# Antibody Fv variants against chloroplast translation initiation factor IF-1

A glutamate flanked by hydrophobic residues marked the binding site on the strands of chloroplast translation initiation factor IF-1. The binder was an antibody Fv with a heavy chain (HC) and a light chain (LC).

Target sequence: MKMEKRQNMIELEGLVIEAHPAGFFRVLLDNKKTVLAYISGNIRQNSIRILVGDRVKIELHVCDLTKGRIIHRFRKS

Starting design: VH: QVQLQESGPGLVKPSQTLSLTCSFSGFSLSNSKNSVGWIRQPSGKGLEWLAHIYYKDIKVYNPSLKSRLTISKDTSKNQVSLKITSVTAADTAVYFCARQLNTYGILDSWGQGTLVTVSS VL: DIQMTQSTSSLSASVGDRVTITCRASQSIGNMLNWYQQKPGKAVKLLIYWASNLQSGVPSRFSGSGSGTDYTLTISSLQQEDFATYFCQQTLDFPYTFGQGTKLEIK

A model of the two together, with the target as the first chain:
């Protein structure tokens, strides 16, 4: 199923700089803001491990830009 | 045991560049669990965070001073440096470096601080 | 920027007193709040992290509580060595910001 981007959701890219308890990560977004992010169900189901230094795509709700969901891990460059 | 020690010039003239060095032991910046930050305290005032440097040379600056600040590290020497350009009397403060344990974002070990005075 | 306010800048107390120091954030910070102790000429000491967790080596008379925007540090029975300045700090976002400090003085 291909869905249009949900209303009030945006996607940003950033770099994982901290790993916190309970599966949360601090991500430094390309706009220089930070967000605490948890891994998406898809990331978890595919056994993708998120490490400090990984480049990731974050899904954010426009009403709460302080918390995000990691939806993709980019290849290490 | 984690230890940090700041060193600096003591006295700097206005418009010059202030250079500070943090020498540390008991941890390494080659380890992604650690980062080092700089915090300052003007006399009789509160603490102001200045900058952080992480394992992969990722740097974050306080936006209020960003254009004047440069943070760098020498991982093999266990040192972090901070430079502040174009100093004024407002930059007179005790300067601290501290280790952050990234797991909780906590500054769990601090140096004892070094006083820098900017005087004309 | 997230502002951290410690409404009391100075507090007088006696050994044995129960002391409470408060800190308010300008927005909810999800318990990402630390407490530090500062004495002149000494390294700053972490006491409490993430609102309520006691740092290793810190006496159990120290405790932290709160949530959302309102946080407290409590010293259950004040000791001579506890006279110092206490700062709160948020770690939710950069710039990290600190409260102005509460100086705890001998009565």
């Amino acid at each position: 199923m291909k869905m249009e981007k949900r209303q009030n959701m945006i996607e940003l890219e950033g770099l994982v700089i901290e790993a916190h308890p309970a599966g949360f990560f601090r991500v430094l977004l390309d706009n220089k803001k930070t967000v605490l992010a948890y891994i998406s169900g898809n990331i978890r189901q595919n056994s993708i491990r998120i490490l400090v230094g990984d480049r990731v795509k974050i899904e954010l709700h426009v009403c709460d830009l302080t918390k995000g969901r990691i939806i993709h891990r980019f290849r290490k460059s | 045991q984690v230890q940090l020690q700041e060193s600096g010039p003591g006295l700097v003239k206005p418009s010059q560049t202030l250079s500070l060095t943090c020498s540390f032991s008991g941890f390494s910046l080659s380890n992604s669990k650690n980062s080092v930050g700089w915090i300052r305290q003007p006399s009789g005032k509160g603490l102001e965070w200045l900058a952080h440097i992480y394992y992969k040379d990722i740097k974050v600056y306080n936006p209020s001073l960003k254009s004047r600040l440069t943070i760098s590290k020498d991982t093999s020497k266990n040192q972090v440096s901070l430079k502040i350009t174009s100093v004024t009397a407002a930059d007179t403060a005790v300067y601290f470096c501290a280790r952050q344990l990234n797991t909780y974002g906590i500054l769990d070990s601090w140096g004892q601080g070094t006083l820098v005075t900017v005087s004309s | 920027d997230i502002q951290m306010t410690q409404s009391t800048s100075s507090l007088s107390a006696s050994v044995g007193d129960r002391v409470t120091i408060t800190c308010r954030a300008s927005q909810s910070i999800g318990n990402m709040l630390n407490w530090y102790q500062q004495k002149p000429g000494k390294a700053v000491k972490l006491l409490i992290y993430w609102a309520s967790n006691l740092q290793s080596g810190v006496p159990s008379r120290f405790s932290g509580s709160g949530s959302g925007t309102d946080y407290t540090l409590t010293i259950s029975s004040l000791q001579q060595e506890d006279f110092a300045t206490y700062f709160c700090q948020q770690t939710l976002d950069f710039p990290y910001t600190f409260g102005q400090g509460t100086k705890l003085e001998i009565k």

All structures and binding effects described here were computed rather than measured. Numbering is sequential along each chain, and residues without an HC or LC label belong to the target.

In the starting model, that glutamate, Glu18, accepted hydrogen bonds from HC Tyr54 and HC Gln100. The heavy chain also covered Leu15, Ile17 and Pro21, while the light chain met Arg26, Thr34 and Leu36. Each mutant was built on the running best, initially the starting design, and compared with it.

## 1. HC G105Y

HC Gly105, in CDR-H3, only grazed Glu18 and His20. With tyrosine there, predicted affinity fell sharply, and no reliable binding pose emerged. The ring was probably too large for the space between loop and target.

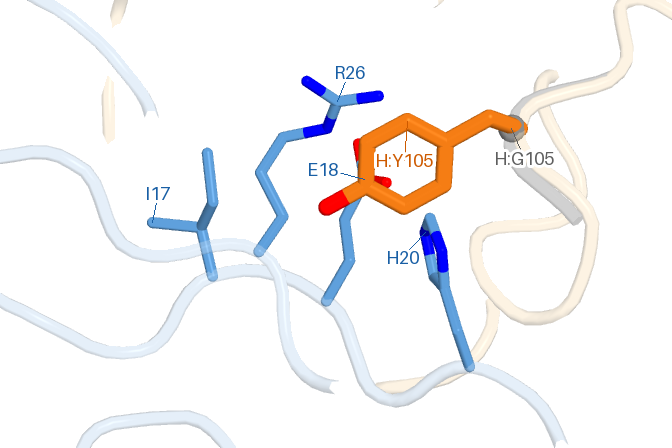
HC G105Y laid onto the earlier pose, with the old residue gray, the new one orange, and target Ile17, Glu18, His20 and Arg26 blue. Each close-up shows one of several predicted models, with close polar atoms joined by dashes; the discussion ignores those that don't recur across predictions.

## 2. HC Y54K + HC V60L

In CDR-H2, HC Tyr54 lay against Ile17 and Glu18 and hydrogen-bonded to the latter, while HC Val60 brushed Leu28. The mutant came out far behind in the prediction and could not be placed confidently. Losing the tyrosine was a plausible cause, but the two swaps were not separated.

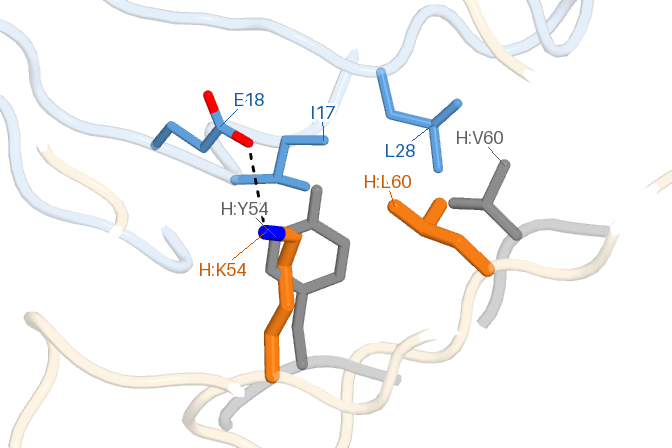
HC Y54K + HC V60L beside target Ile17, Glu18 and Leu28.

## 3. HC N102H + LC W50S

HC Asn102, in CDR-H3, rested on Glu18 and bonded to His20 through its backbone. LC Trp50, in CDR-L2, had no stable contact. Predicted affinity decreased. HC His102 touched Glu18 and Val52 and paired its backbone with that of Ala19, while LC Ser50 just reached Pro21. These contacts did not explain the loss.

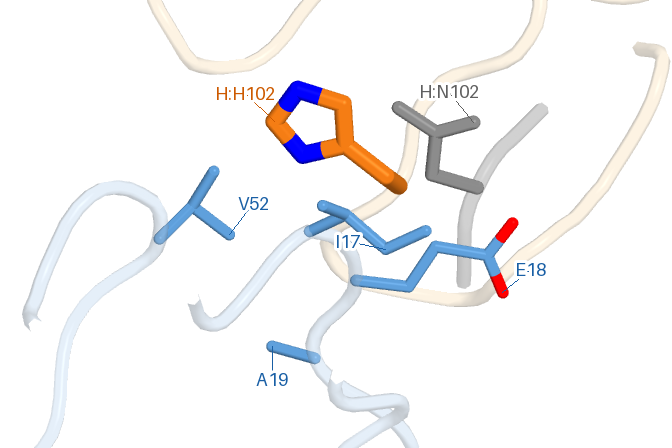
HC N102H with target Ile17, Glu18, Ala19 and Val52.

## 4. LC Y96D

LC Tyr96, in CDR-L3, made faint contact with Glu18 and Arg26. Predicted affinity was lower with aspartate. The Fv took a different pose, in which LC Asp96 formed a salt bridge with Lys32. Repulsion from Glu18 may have disfavored the original arrangement.

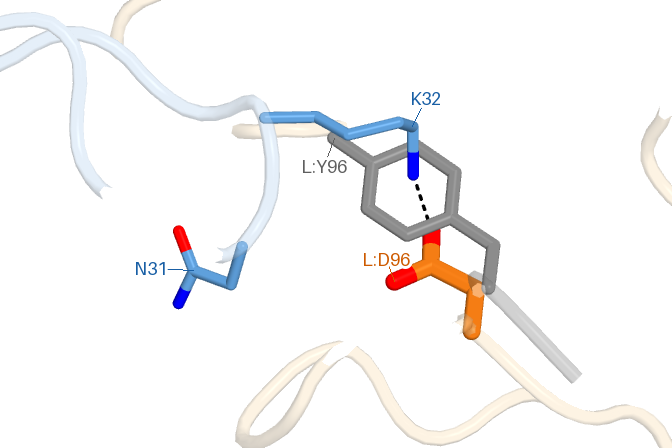
LC Y96D near target Asn31 and Lys32, with the old binder laid onto the new pose.

## 5. HC Y54F

This swap removed only the hydroxyl through which HC Tyr54 bonded to Glu18. Predicted affinity fell. HC Phe54 still leaned on Ile17 but no longer engaged Glu18, suggesting that the hydrogen bond contributed beyond the packing of the ring.

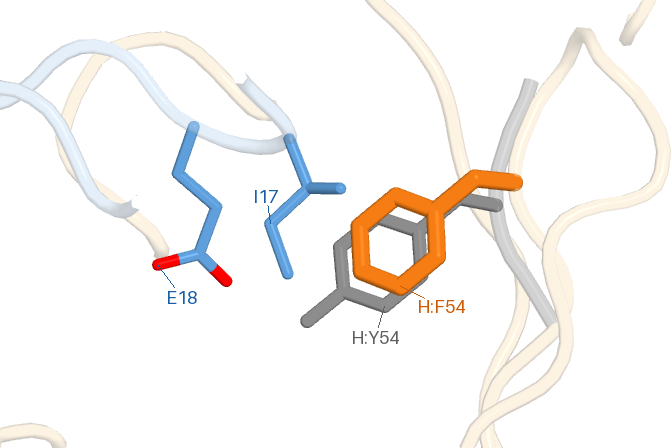
HC Y54F beside target Ile17 and Glu18.

## 6. HC Y104V + HC G105L

HC Tyr104 sat against Pro21, and its neighbor HC Gly105 skimmed Glu18 and His20. Replacing both lowered predicted affinity greatly and left no dependable pose. Crowding at HC position 105 would fit mutant 1, although loss of the ring on Pro21 could also have contributed.

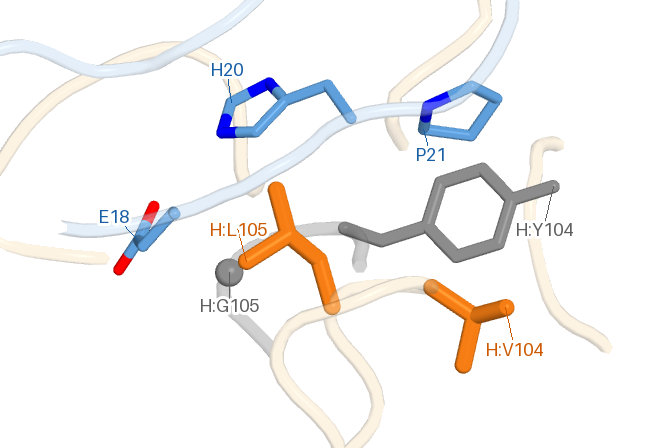
HC Y104V + HC G105L with target Glu18, His20 and Pro21.

## 7. HC Y54N

A short amide replaced the HC Tyr54 ring that spanned Ile17 and Glu18. Predicted affinity decreased steeply, and the pose was uncertain. Asparagine can donate hydrogen bonds, but it probably lacked both the reach of tyrosine and the packing surface that phenylalanine had preserved.

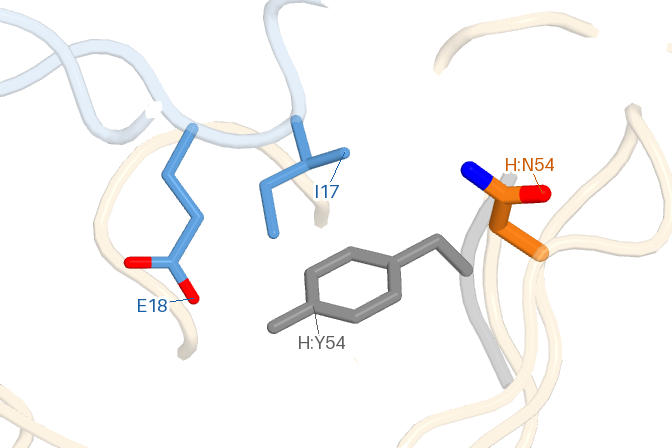
HC Y54N beside target Ile17 and Glu18.

## 8. LC L92V

LC Leu92, in CDR-L3, hydrogen-bonded to Arg26 through its backbone. Predicted affinity rose with valine, and this mutant became the running best. The backbone bond remained, and LC Trp50 now packed against His20. The smaller side chain may have helped indirectly, by letting the light chain settle differently.

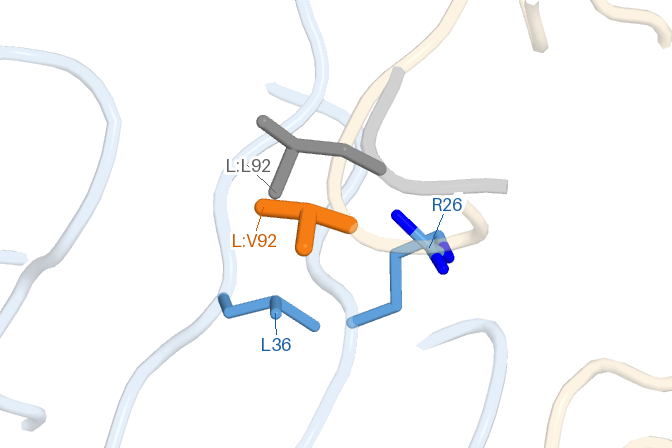
LC L92V with target Arg26 and Leu36.

## 9. LC F94G

In the running best, LC Phe94 of CDR-L3 covered Arg26 and Thr34. The glycine mutant came out behind in the prediction. LC Gly94 scarcely met Lys33 and Thr34, and LC Trp50 lost its packing with His20. LC Tyr96 gained contact with Arg26, but apparently too little to replace the missing ring.

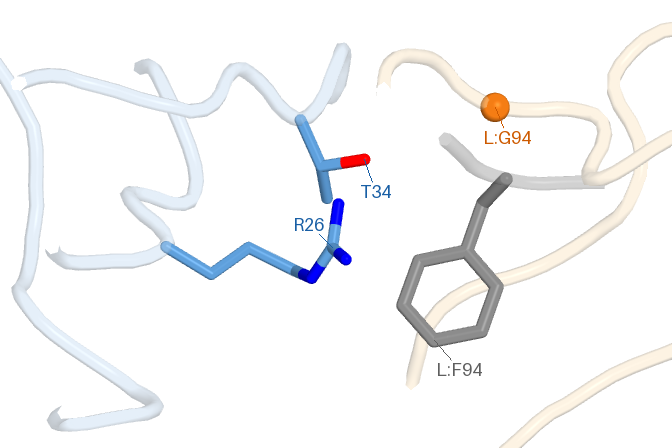
LC F94G beside target Arg26 and Thr34.

## 10. HC G105S

Serine replaced HC Gly105, which had only marginal contact with Glu18 and His20. Predicted affinity increased, and the swap joined LC L92V in the running best. HC Ser105 formed hydrogen bonds with Glu18, His20 and Arg26. It seemed small enough to fit where tyrosine and leucine had not, and its hydroxyl suited the polar surroundings.

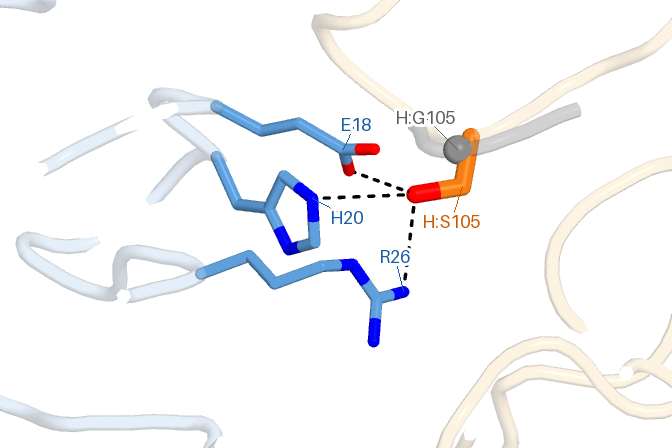
HC G105S among target Glu18, His20 and Arg26.

## 11. LC V92L + LC Y96R

LC Val92 bonded to Arg26 through its backbone and touched Leu36, while LC Tyr96 grazed Glu18 and Arg26. Predicted affinity was higher, and both swaps were carried forward, undoing LC L92V.

LC Leu92 kept the backbone bond, and LC Arg96 formed a salt bridge with Glu18. The pose shifted: HC Tyr55 reached Leu15, HC Ile58 moved from Leu15 and Ile17 to Leu28, and HC Asn102 traded packing on Glu18 for a backbone bond with Ala19. The new charge pair was a likely source of the gain, although this mutant did not isolate it.

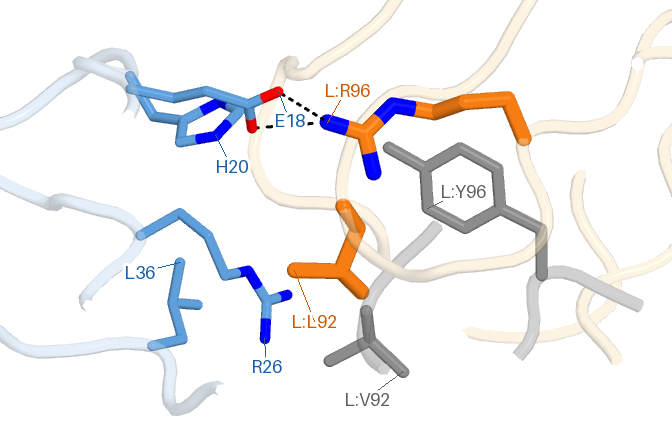
LC V92L + LC Y96R with target Glu18, His20, Arg26 and Leu36.

## 12. HC Y54V + HC Y104L

HC Tyr54 still held Ile17 and Glu18, whereas HC Tyr104 now only brushed Ala19. Predicted affinity fell far below that of the running best. HC Val54 retained only Ile17, and HC Leu104 had no lasting contact. A shift in pose brought HC Lys56 close to the target's Lys76. The lost Glu18 bond and this repulsion may both have counted, but neither swap could be blamed alone.

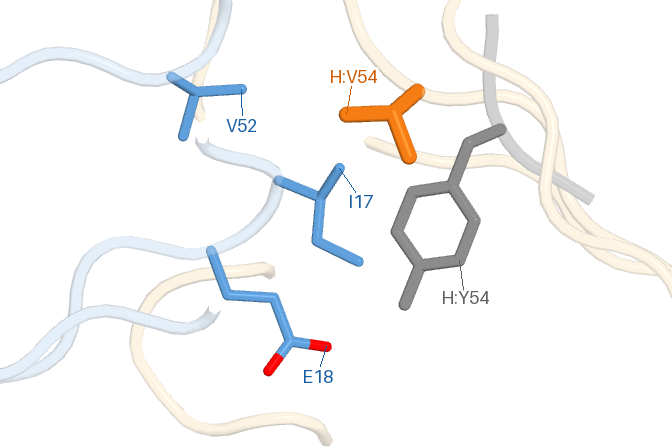
HC Y54V with target Ile17, Glu18 and Val52.

## 13. HC I58L + LC T91I

HC Ile58, in CDR-H2, rested on Leu28, and LC Thr91, in CDR-L3, lightly touched His20. Predicted affinity was much lower for the pair. Both positions kept those contacts, and HC Leu58 added Leu15. Elsewhere, HC Tyr55 moved from Leu15 to Gly53, HC Tyr104 replaced HC Ser105 in bonding to the Ala19 backbone, and LC Met32 left Phe24. The cost may have come from this wider rearrangement.

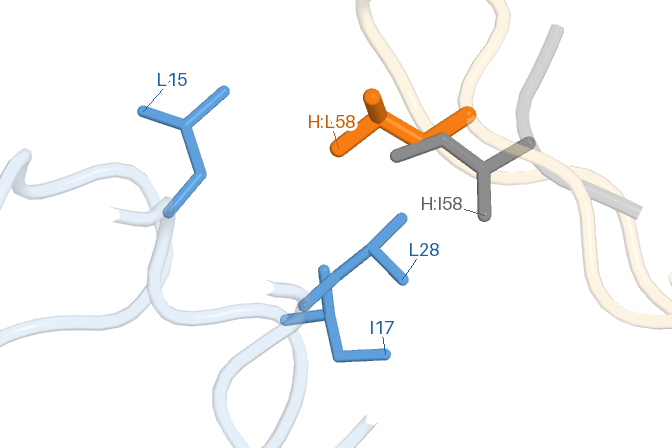
HC I58L beside target Leu15, Ile17 and Leu28.

## 14. LC M32F + LC R96Y

LC Met32, in CDR-L1, lay across His20, Pro21 and Phe24, and LC Arg96 paired with Glu18. This mutant finished far behind in the prediction. LC Phe32 exchanged Pro21 for Leu36, and LC Tyr96 offered Glu18 an uncharged hydrogen-bond partner. The salt bridge from LC Asp93 to Arg26 also disappeared. Losing two charge pairs probably outweighed the new contacts, though each swap's share was unresolved.

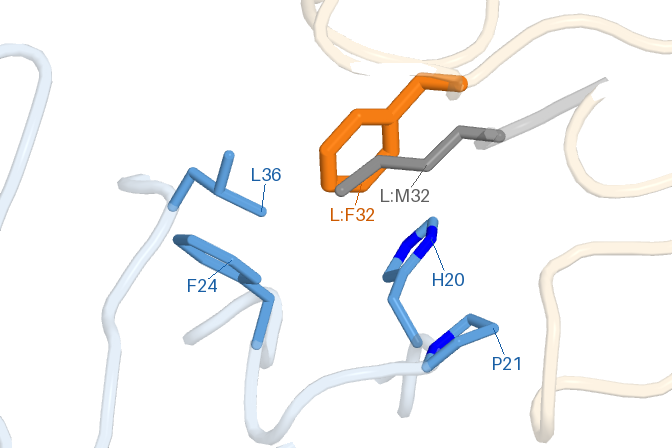
LC M32F with target His20, Pro21, Phe24 and Leu36.

## 15. HC Y55Q

HC Tyr55, in CDR-H2, leaned on Leu15. Predicted affinity was essentially unchanged with glutamine, and the running best kept its tyrosine. HC Gln55 made no persistent contact, so the Leu15 packing appeared to contribute little.

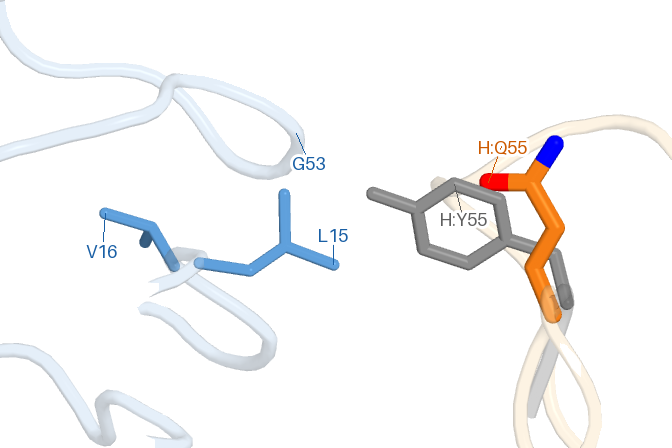
HC Y55Q near target Leu15, Val16 and Gly53.

## 16. LC D93G

LC Asp93, in CDR-L3, formed a salt bridge with Arg26. Predicted affinity decreased sharply with glycine. LC Gly93 hardly reached Arg26, LC Met32 lost Pro21 and Phe24, and the CDR-H3 contacts rearranged. The charge pair probably anchored the light chain, and glycine may also have loosened the loop.

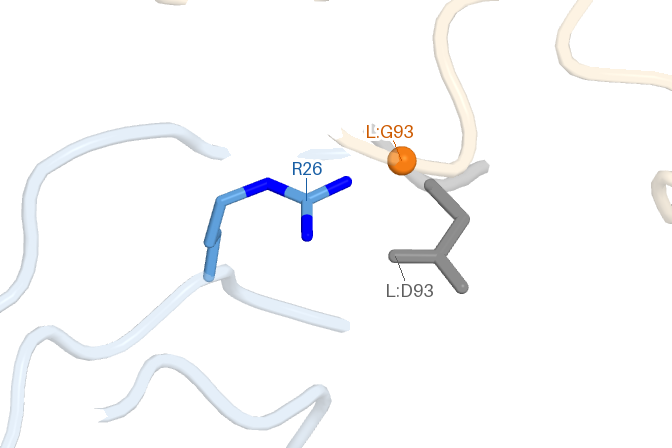
LC D93G beside target Arg26.

## 17. LC R96N

Asparagine replaced LC Arg96, the salt-bridge partner of Glu18. Predicted affinity was far lower. LC Asn96 made no stable contact, and the pose shifted, returning HC Ile58 and HC Asn102 to their starting packing partners. This single swap supported the inference that a long, positive side chain held the newer pose through Glu18.

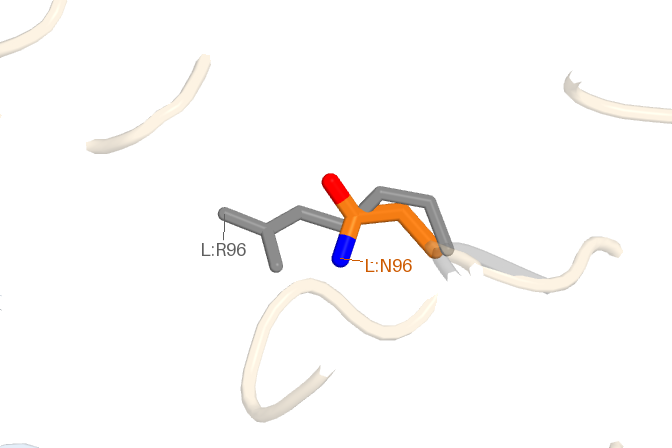
LC R96N, with the old binder laid onto the new pose.

## The final design and what the target favors

Mutant 11 was the best overall. It differed from the start by HC G105S + LC Y96R, had much higher predicted affinity, and formed a confidently modelled interface.

Final design: VH: QVQLQESGPGLVKPSQTLSLTCSFSGFSLSNSKNSVGWIRQPSGKGLEWLAHIYYKDIKVYNPSLKSRLTISKDTSKNQVSLKITSVTAADTAVYFCARQLNTYSILDSWGQGTLVTVSS VL: DIQMTQSTSSLSASVGDRVTITCRASQSIGNMLNWYQQKPGKAVKLLIYWASNLQSGVPSRFSGSGSGTDYTLTISSLQQEDFATYFCQQTLDFPRTFGQGTKLEIK

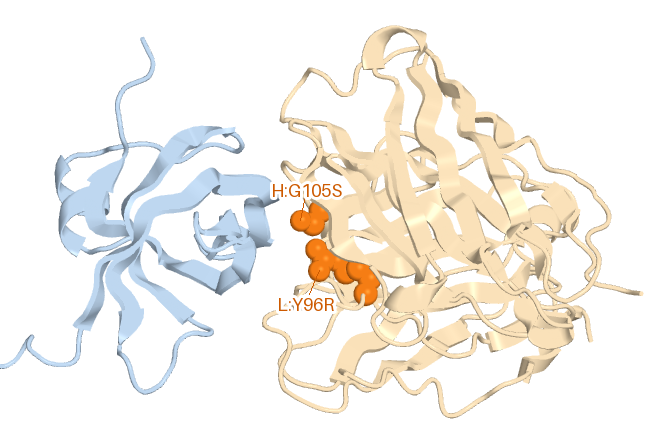
The final complex, with the target pale blue, the binder pale orange, and side chains that differ from the start as orange spheres.

The predictions favored complementary charges for Glu18 and Arg26, supplied by LC Arg96 and LC Asp93. Glu18 was further held by HC Gln100, which was never varied, and by HC Tyr54, where both ring and hydroxyl appeared useful. HC position 105 suited a small polar residue, with serine bonding to His20 and the Ala19 backbone in the final model. Around this polar center, the ring of LC Phe94 covered Arg26, while LC Met32 and LC Trp50, neither swapped alone, packed against His20 and Pro21.

HC position 55 tolerated glutamine. The predictions disfavored bulk at HC position 105, a short neutral or acidic residue at LC position 96, glycine at LC position 93 or 94, and every mutant that replaced HC Tyr54.